Interviewer: Which residue stands out at this site?

Designer: A tyrosine on a target helix, approached by both chains of an antibody Fv. The target is a DUF2508 domain-containing protein from Anaerobranca. Every structure and outcome here is computed, so anything said about binding is a prediction.

Interviewer: The target sequence is: MKEILELSKQLQEAIKRRDQYELQANLVDKELFDAIYSKYLAEVEYINYIIKQAKALYDREDFHILRKKKNGRKIK

The starting heavy chain (HC) and light chain (LC), each numbered sequentially, are: VH: EVQLVESGGGLVQPGGSLRLSCAASGLILSDYAMRWVRQAPGKGLEWVSLIFTRGTKRYADSVKGRFIISRHNSKNILYLQMNSLRAEDTAVYFCARQQSHAALDVWGQGTAVTVSA VL: DIQLTQSPSFLSASVGDRVTITCRASQGIGNGLAWYQQKPGRAPKLLIYAASRLHSGVPSRFSGSGSGTVFTLTISSLQPEDFATYYCQQGLSADLTFGQGTKLEIK

Here is the predicted structure of the unmutated complex.
Amino acid sequence: MKEILELSKQLQEAIKRRDQYELQANLVDKELFDAIYSKYLAEVEYINYIIKQAKALYDREDFHILRKKKNGRKIK
Amino acid sequence: EVQLVESGGGLVQPGGSLRLSCAASGLILSDYAMRWVRQAPGKGLEWVSLIFTRGTKRYADSVKGRFIISRHNSKNILYLQMNSLRAEDTAVYFCARQQSHAALDVWGQGTAVTVSA
Amino acid sequence: DIQLTQSPSFLSASVGDRVTITCRASQGIGNGLAWYQQKPGRAPKLLIYAASRLHSGVPSRFSGSGSGTVFTLTISSLQPEDFATYYCQQGLSADLTFGQGTKLEIK
Repeated sequence: MKEILELSKQLQEAIKRRDQYELQANLVDKELFDAIYSKYLAEVEYINYIIKQAKALYDREDFHILRKKKNGRKIK
Repeated sequence: EVQLVESGGGLVQPGGSLRLSCAASGLILSDYAMRWVRQAPGKGLEWVSLIFTRGTKRYADSVKGRFIISRHNSKNILYLQMNSLRAEDTAVYFCARQQSHAALDVWGQGTAVTVSA
Repeated sequence: DIQLTQSPSFLSASVGDRVTITCRASQGIGNGLAWYQQKPGRAPKLLIYAASRLHSGVPSRFSGSGSGTVFTLTISSLQPEDFATYYCQQGLSADLTFGQGTKLEIK
């Protein structure tokens, strides 16, 4: 219970940072774009890590519920 | 099952236009950066375009100003509008999902575009 | 941009052979390299990402190694279904580039 709430918070924060890096990348020249792109990809990796942790602790059904509730997206 | 299916390819004259579609199932397109990648007959792979999760767009220099990537979120369809087509645009066009380390882990089967007089 | 050169471009081998394909980057790319398999008329299929991580569902006879500028894909015991063209791809830059491909044919 407590662990899934923490994972949900971490996931939401990582998604927010990923999207913020995208917005920053849109405002800069090519060299800085590539640096911000690297940060965007790092958040993608972290998001995948959080999802992997959720699968290790809970079944796949909990994973889908976690993504739906915390990022406001529909069930697949 | 995660699946990408391209459509809209065909034969077109130089200077013409064509819109490719990539329908996604088992994934939400706006959760991922998405790519178009093309392959000319008998040739290797060449990236064409990128759209990020919030809609920021990037293009290969060879297509910049002529091609437009876009996404319809509620339909879950990715598009590639191709304008001012040239013979060198002849290729099979794939859509692909980008993941960590910029690996492309899901690909469609491709749609063929032929630009010929 | 970052150029990737594969060697060899063409390779003939027998079932059961150990095969190694090399990808050389024009500049350092850390571990930002992926390997793909493509059969005629088909889409590429991801084999290896982050230089050495095996993609889900890929047989363990495939392995990747290397970092920086030189990377290898190894197939430890070639199977009939492994005859295909193999591509490396860098993702350090948003301007993705691919190697020219290595066609692996049956001897």

The first candidate is HC F52Y. What does Phe52 touch?

Designer: It sits in CDR-H2 against that tyrosine, target Tyr37, along with Glu22, Phe33 and Tyr40. The replacement is predicted to destabilize the complex greatly. No reliable pose emerges, so I can only infer that this aromatic cluster accommodates an extra hydroxyl poorly.

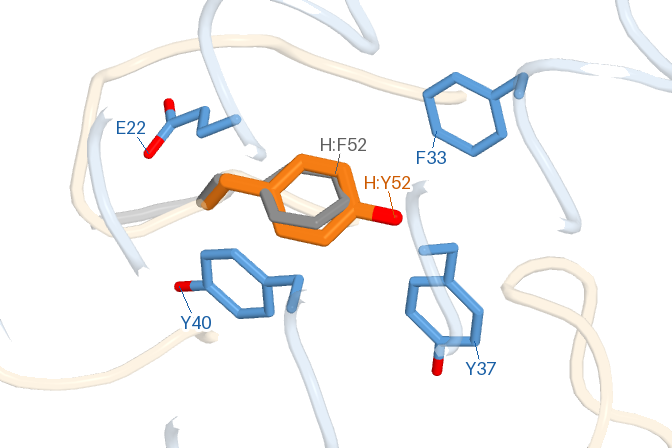
HC F52Y laid onto the earlier pose near target Glu22, Phe33, Tyr37 and Tyr40, with the old side chain gray, the new one orange and target residues blue. The close-ups each come from a single predicted structure, whose polar contacts are dashed; the text counts only contacts that most of the models share.

Interviewer: What about LC L96R, in CDR-L3?

Designer: Leu96 makes no consistent contact with the target. Arginine is far inferior by the score, and the binding arrangement becomes uncertain. A long, charged side chain may disturb the loop, but contacts cannot confirm that.

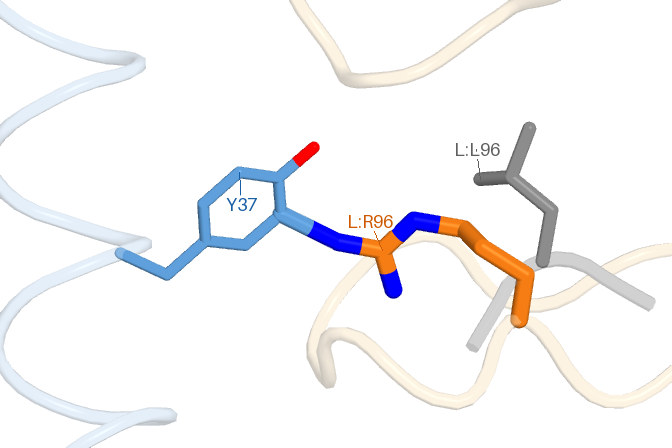
LC L96R, shown with target Tyr37.

Interviewer: And HC R54L, in CDR-H2?

Designer: Arg54 lies against target Asp19 and Glu22, with a backbone hydrogen bond to Glu22. Leucine is predicted to stabilize the complex greatly, and this candidate becomes the running best. It keeps those contacts and adds target Leu23. Arginine forms no salt bridge here despite the nearby acids, so compact packing probably serves better than charge.

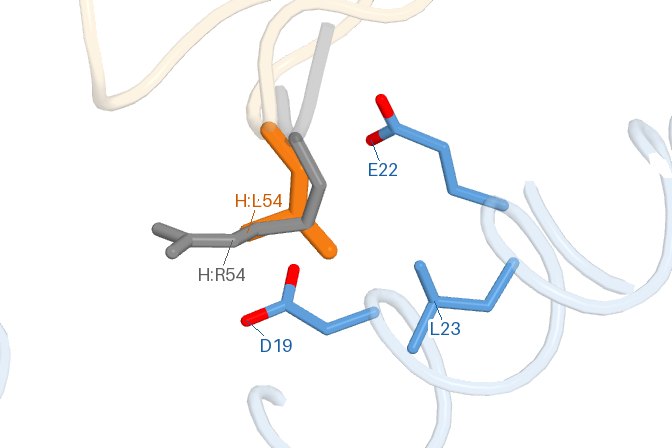
HC R54L beside target Asp19, Glu22 and Leu23.

Interviewer: How does LC L96F compare with that?

Designer: It again replaces the leucine that has no regular target partner, and it is inferior by the score. The ring only grazes target Tyr37. HC Ser100 gains contact with target Val44, and LC Ser93 bonds to target Asp34, so the contacts don't explain the decline. Perhaps both larger side chains crowd this position.

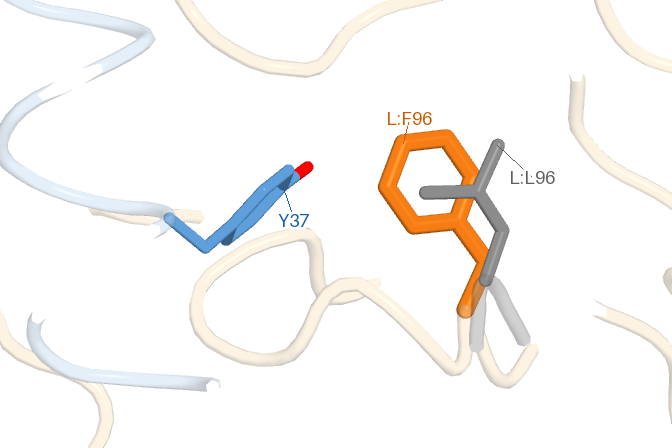
LC L96F near target Tyr37.

Interviewer: What happens with HC F52N?

Designer: It removes the ring nestled among target Glu22, Phe33, Tyr37 and Tyr40. The prediction is a strongly destabilized complex, without a dependable pose. Asparagine is smaller and tyrosine larger, but both add polarity, which suggests a need for a nonpolar ring.

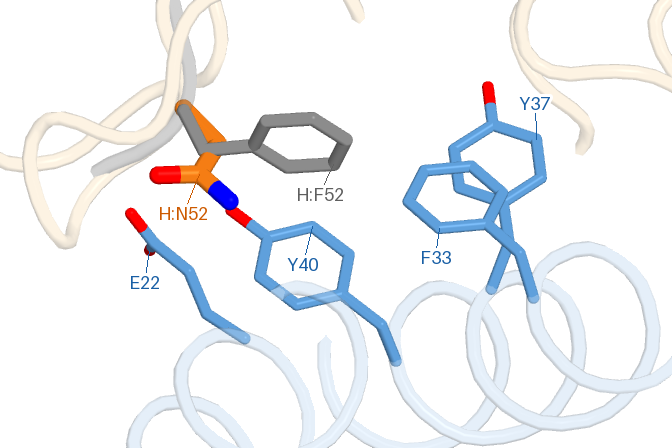
HC F52N laid onto the earlier pose, with target Glu22, Phe33, Tyr37 and Tyr40.

Interviewer: And HC L54S?

Designer: Leu54 covers target Asp19, Glu22 and Leu23. By the score, serine is far inferior. It hydrogen-bonds to Glu22 and still touches Leu23, but misses Asp19. Its neighbours also let go: HC Phe52 of target Phe33, HC Thr53 of its bond to Tyr40, and HC Gly55 of its bond to Glu22. Serine may be too small to seat the loop.

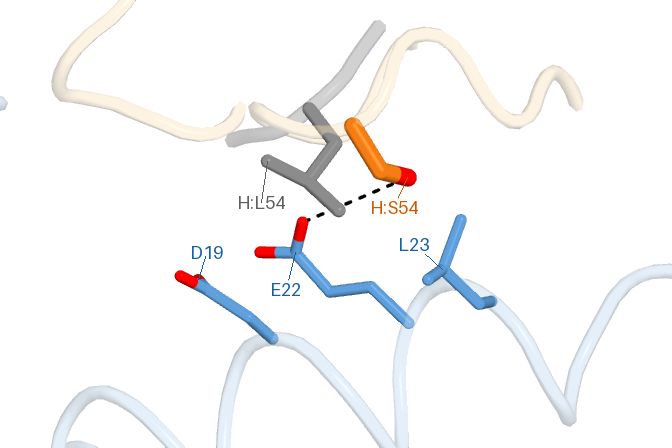
HC L54S with target Asp19, Glu22 and Leu23.

Interviewer: What if HC D31S and HC R58I come together?

Designer: In the running best, Asp31 of CDR-H1 forms a salt bridge with target Lys70, and Arg58 of CDR-H2 rests on target Phe33. The score is essentially unchanged, so neither is kept. Ser31 bonds to the backbone of target Gly72, while Ile58 still meets Phe33. Comparable contacts may simply have been exchanged.

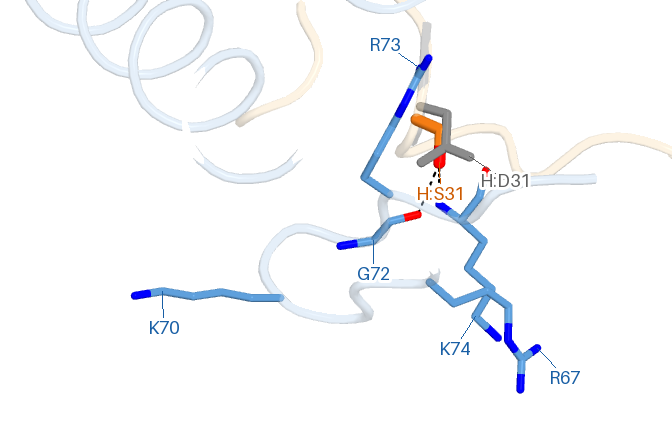
HC D31S with target Arg67, Lys70, Gly72, Arg73 and Lys74.

Interviewer: What does HC Q99D do in CDR-H3?

Designer: Gln99 hydrogen-bonds to target Asn48. Predicted stability stays about level, and the running best stands. The shorter aspartate loses the bond and only brushes target Leu41, while HC Ser100 picks up Val44. The bond seems dispensable, or its loss is offset.

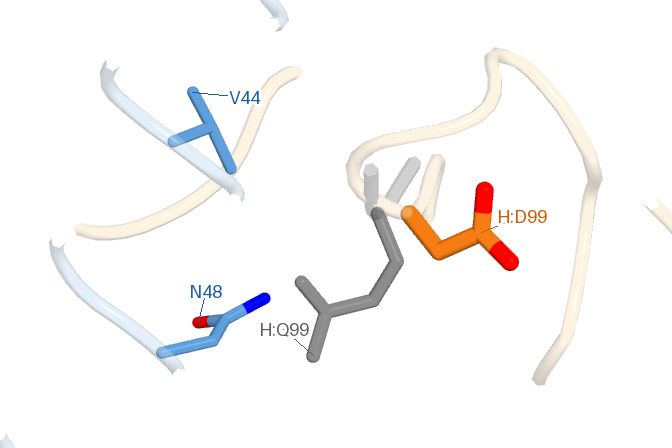
HC Q99D near target Val44 and Asn48.

Interviewer: How about HC T53P, in CDR-H2?

Designer: Thr53 leans on target Arg18 and hydrogen-bonds to Glu22 and Tyr40. Proline is superior by the score and joins the running best. It packs against Arg18 and Tyr40 without those bonds, and HC Thr56 also loses a bond to target Asn26. Proline restricts the backbone, so it may hold the loop in a suitable shape.

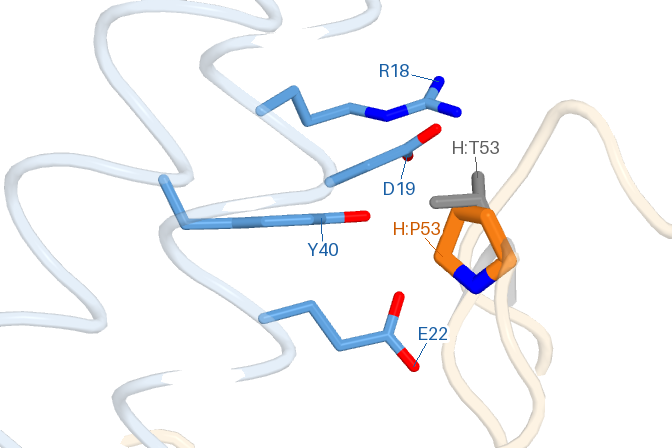
HC T53P among target Arg18, Asp19, Glu22 and Tyr40.

Interviewer: And HC S100A with HC H101Y, both in CDR-H3?

Designer: Ser100 skims target Glu45 and Asn48, and His101 lies against Glu45. The pair makes little difference to the score and is dropped. Both new residues contact Glu45, with Tyr101 adding a hydrogen bond. If that spot is exposed, competition from water could limit the bond's value.

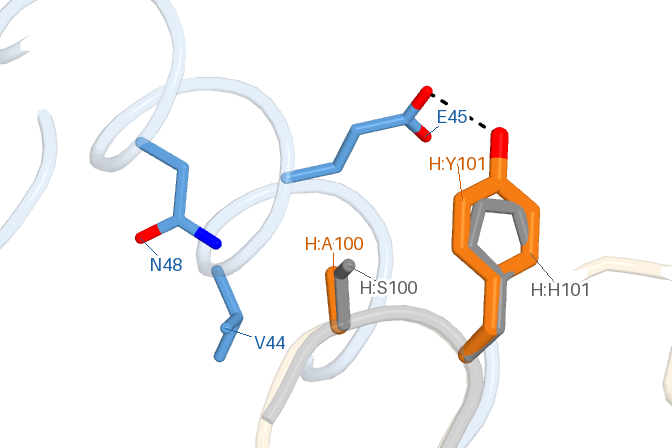
HC S100A and H101Y with target Val44, Glu45 and Asn48.

Interviewer: What about HC R35N with LC A94E?

Designer: Arg35, in CDR-H1, hydrogen-bonds to target Tyr37, and Ala94, in CDR-L3, sits against Phe33 and Tyr37. Together the replacements are predicted to destabilize the complex severely, leaving no trustworthy pose. Asparagine may fall short of the tyrosine, or glutamate may force charge against the rings. Either or both could be responsible.

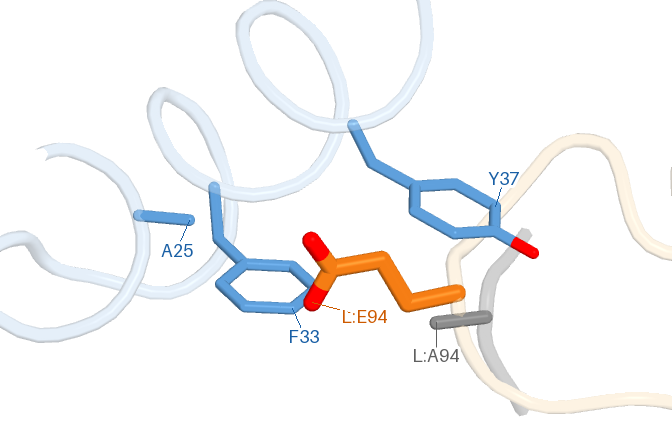
LC A94E laid onto the earlier pose, with target Ala25, Phe33 and Tyr37.

Interviewer: Suppose HC L54Q accompanies HC S100A?

Designer: Leu54 spans target Asp19, Glu22 and Leu23, while Ser100 hardly reaches Glu45 and Asn48. The candidate roughly ties the running best and is not adopted. Gln54 gives up Leu23 but keeps the other contacts and hydrogen-bonds to Asp19. Ala100 meets Glu45, and HC Asp31 loses a salt bridge to target Arg67. Position 54 may need a medium-sized, uncharged residue more than a strictly hydrophobic one, though the pairing blurs this.

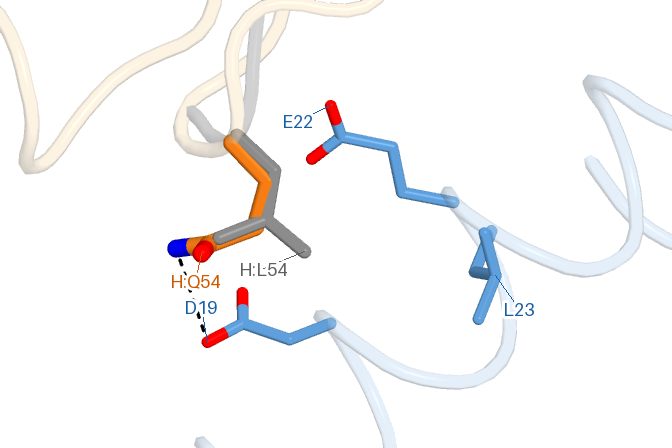
HC L54Q against target Asp19, Glu22 and Leu23.

Interviewer: And HC T56L with HC Q98E?

Designer: Thr56, in CDR-H2, touches target Glu22 and Asn26, bonding to Glu22 through both side chain and backbone. Gln98, in CDR-H3, bonds to target Tyr37. This pair is predicted to stabilize the complex, and both enter the running best. Leu56 keeps the backbone bond and extends its packing to target Ala25 and Phe33. Glu98 keeps its bond and also presses against Tyr37. Elsewhere, LC Ser93 and Ala94 bond to target Asp34 and HC Ser100 reaches Val44, while HC Ala102 leaves Leu41. Broader coverage of the aromatic patch probably helps, but neither replacement can be credited alone.

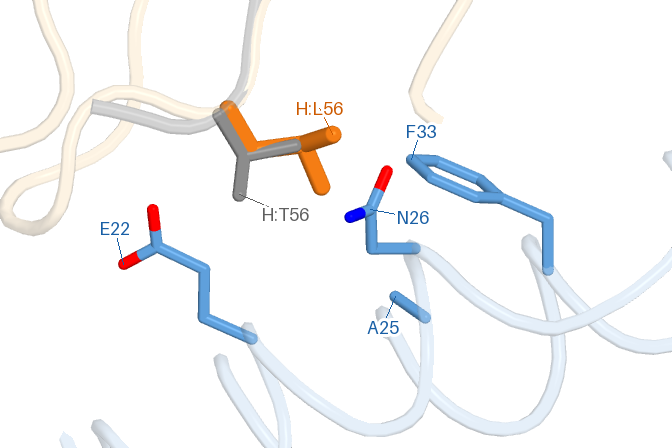
HC T56L with target Glu22, Ala25, Asn26 and Phe33.

Interviewer: What about HC R58S?

Designer: Arg58 rests on target Phe33. Serine is neither clearly superior nor inferior by the score, so arginine stays. Ser58 has no lasting target contact, which suggests this position contributes little while other residues cover Phe33.

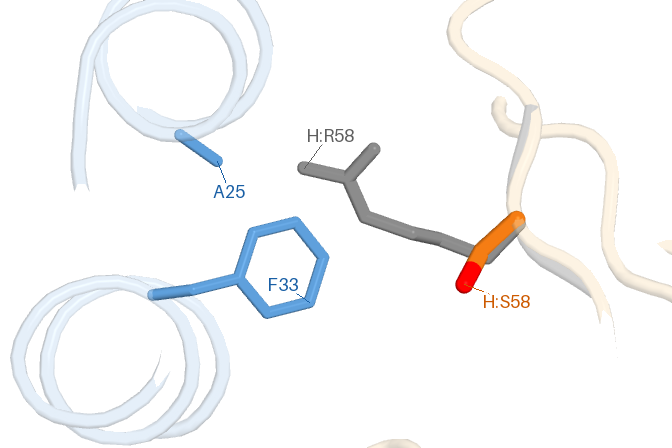
HC R58S near target Ala25 and Phe33.

Interviewer: And LC A94G?

Designer: Ala94 touches target Phe33 and Tyr37, and its backbone bonds to Asp34. Predicted stability is much the same, and alanine is retained. Glycine keeps only the backbone bond, and HC Leu56 slips off Phe33. The methyl group seems optional, although the contacts don't explain why these losses cost so little.

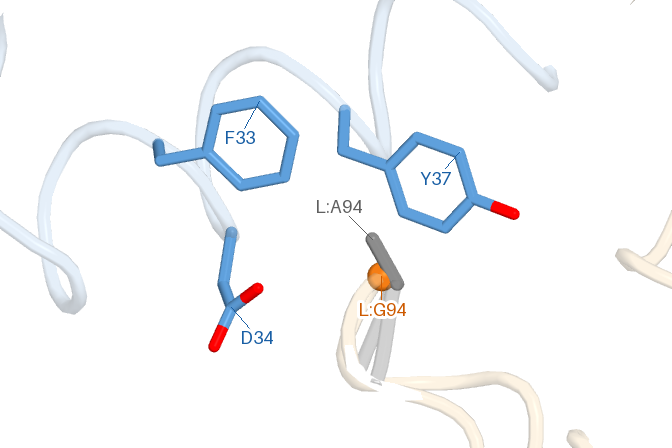
LC A94G with target Phe33, Asp34 and Tyr37.

Interviewer: Which design is best overall?

Designer: The one carrying HC T53P, R54L, T56L and Q98E. It is far superior to the start by the score, with a confidently predicted interface. Its sequences are: VH: EVQLVESGGGLVQPGGSLRLSCAASGLILSDYAMRWVRQAPGKGLEWVSLIFPLGLKRYADSVKGRFIISRHNSKNILYLQMNSLRAEDTAVYFCAREQSHAALDVWGQGTAVTVSA VL: DIQLTQSPSFLSASVGDRVTITCRASQGIGNGLAWYQQKPGRAPKLLIYAASRLHSGVPSRFSGSGSGTVFTLTISSLQPEDFATYYCQQGLSADLTFGQGTKLEIK

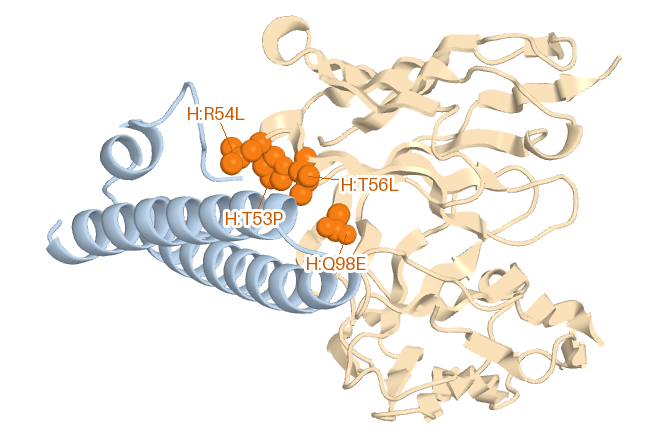
The whole final complex, target pale blue and binder pale orange, with side chains that differ from the start as orange spheres.

Interviewer: What does this target want from a binder?

Designer: The predictions favor close packing by CDR-H2 around target Glu22, Phe33, Tyr37 and Tyr40. That means phenylalanine at HC 52, proline at 53, and leucine or possibly glutamine at 54, with the loop backbone bonded to Glu22. They also favor HC Leu56 and Glu98 as a pair, with Glu98 and HC Arg35 both bonding to target Tyr37. HC 31, 58 and 99 through 101 appear more forgiving, and LC 94 accepts alanine or glycine.

They disfavor tyrosine or asparagine at HC 52, arginine or serine at HC 54, arginine or phenylalanine at LC 96, and HC R35N combined with LC A94E. In these models, fit against the target's helical surface seems to matter more than extra hydrogen bonds.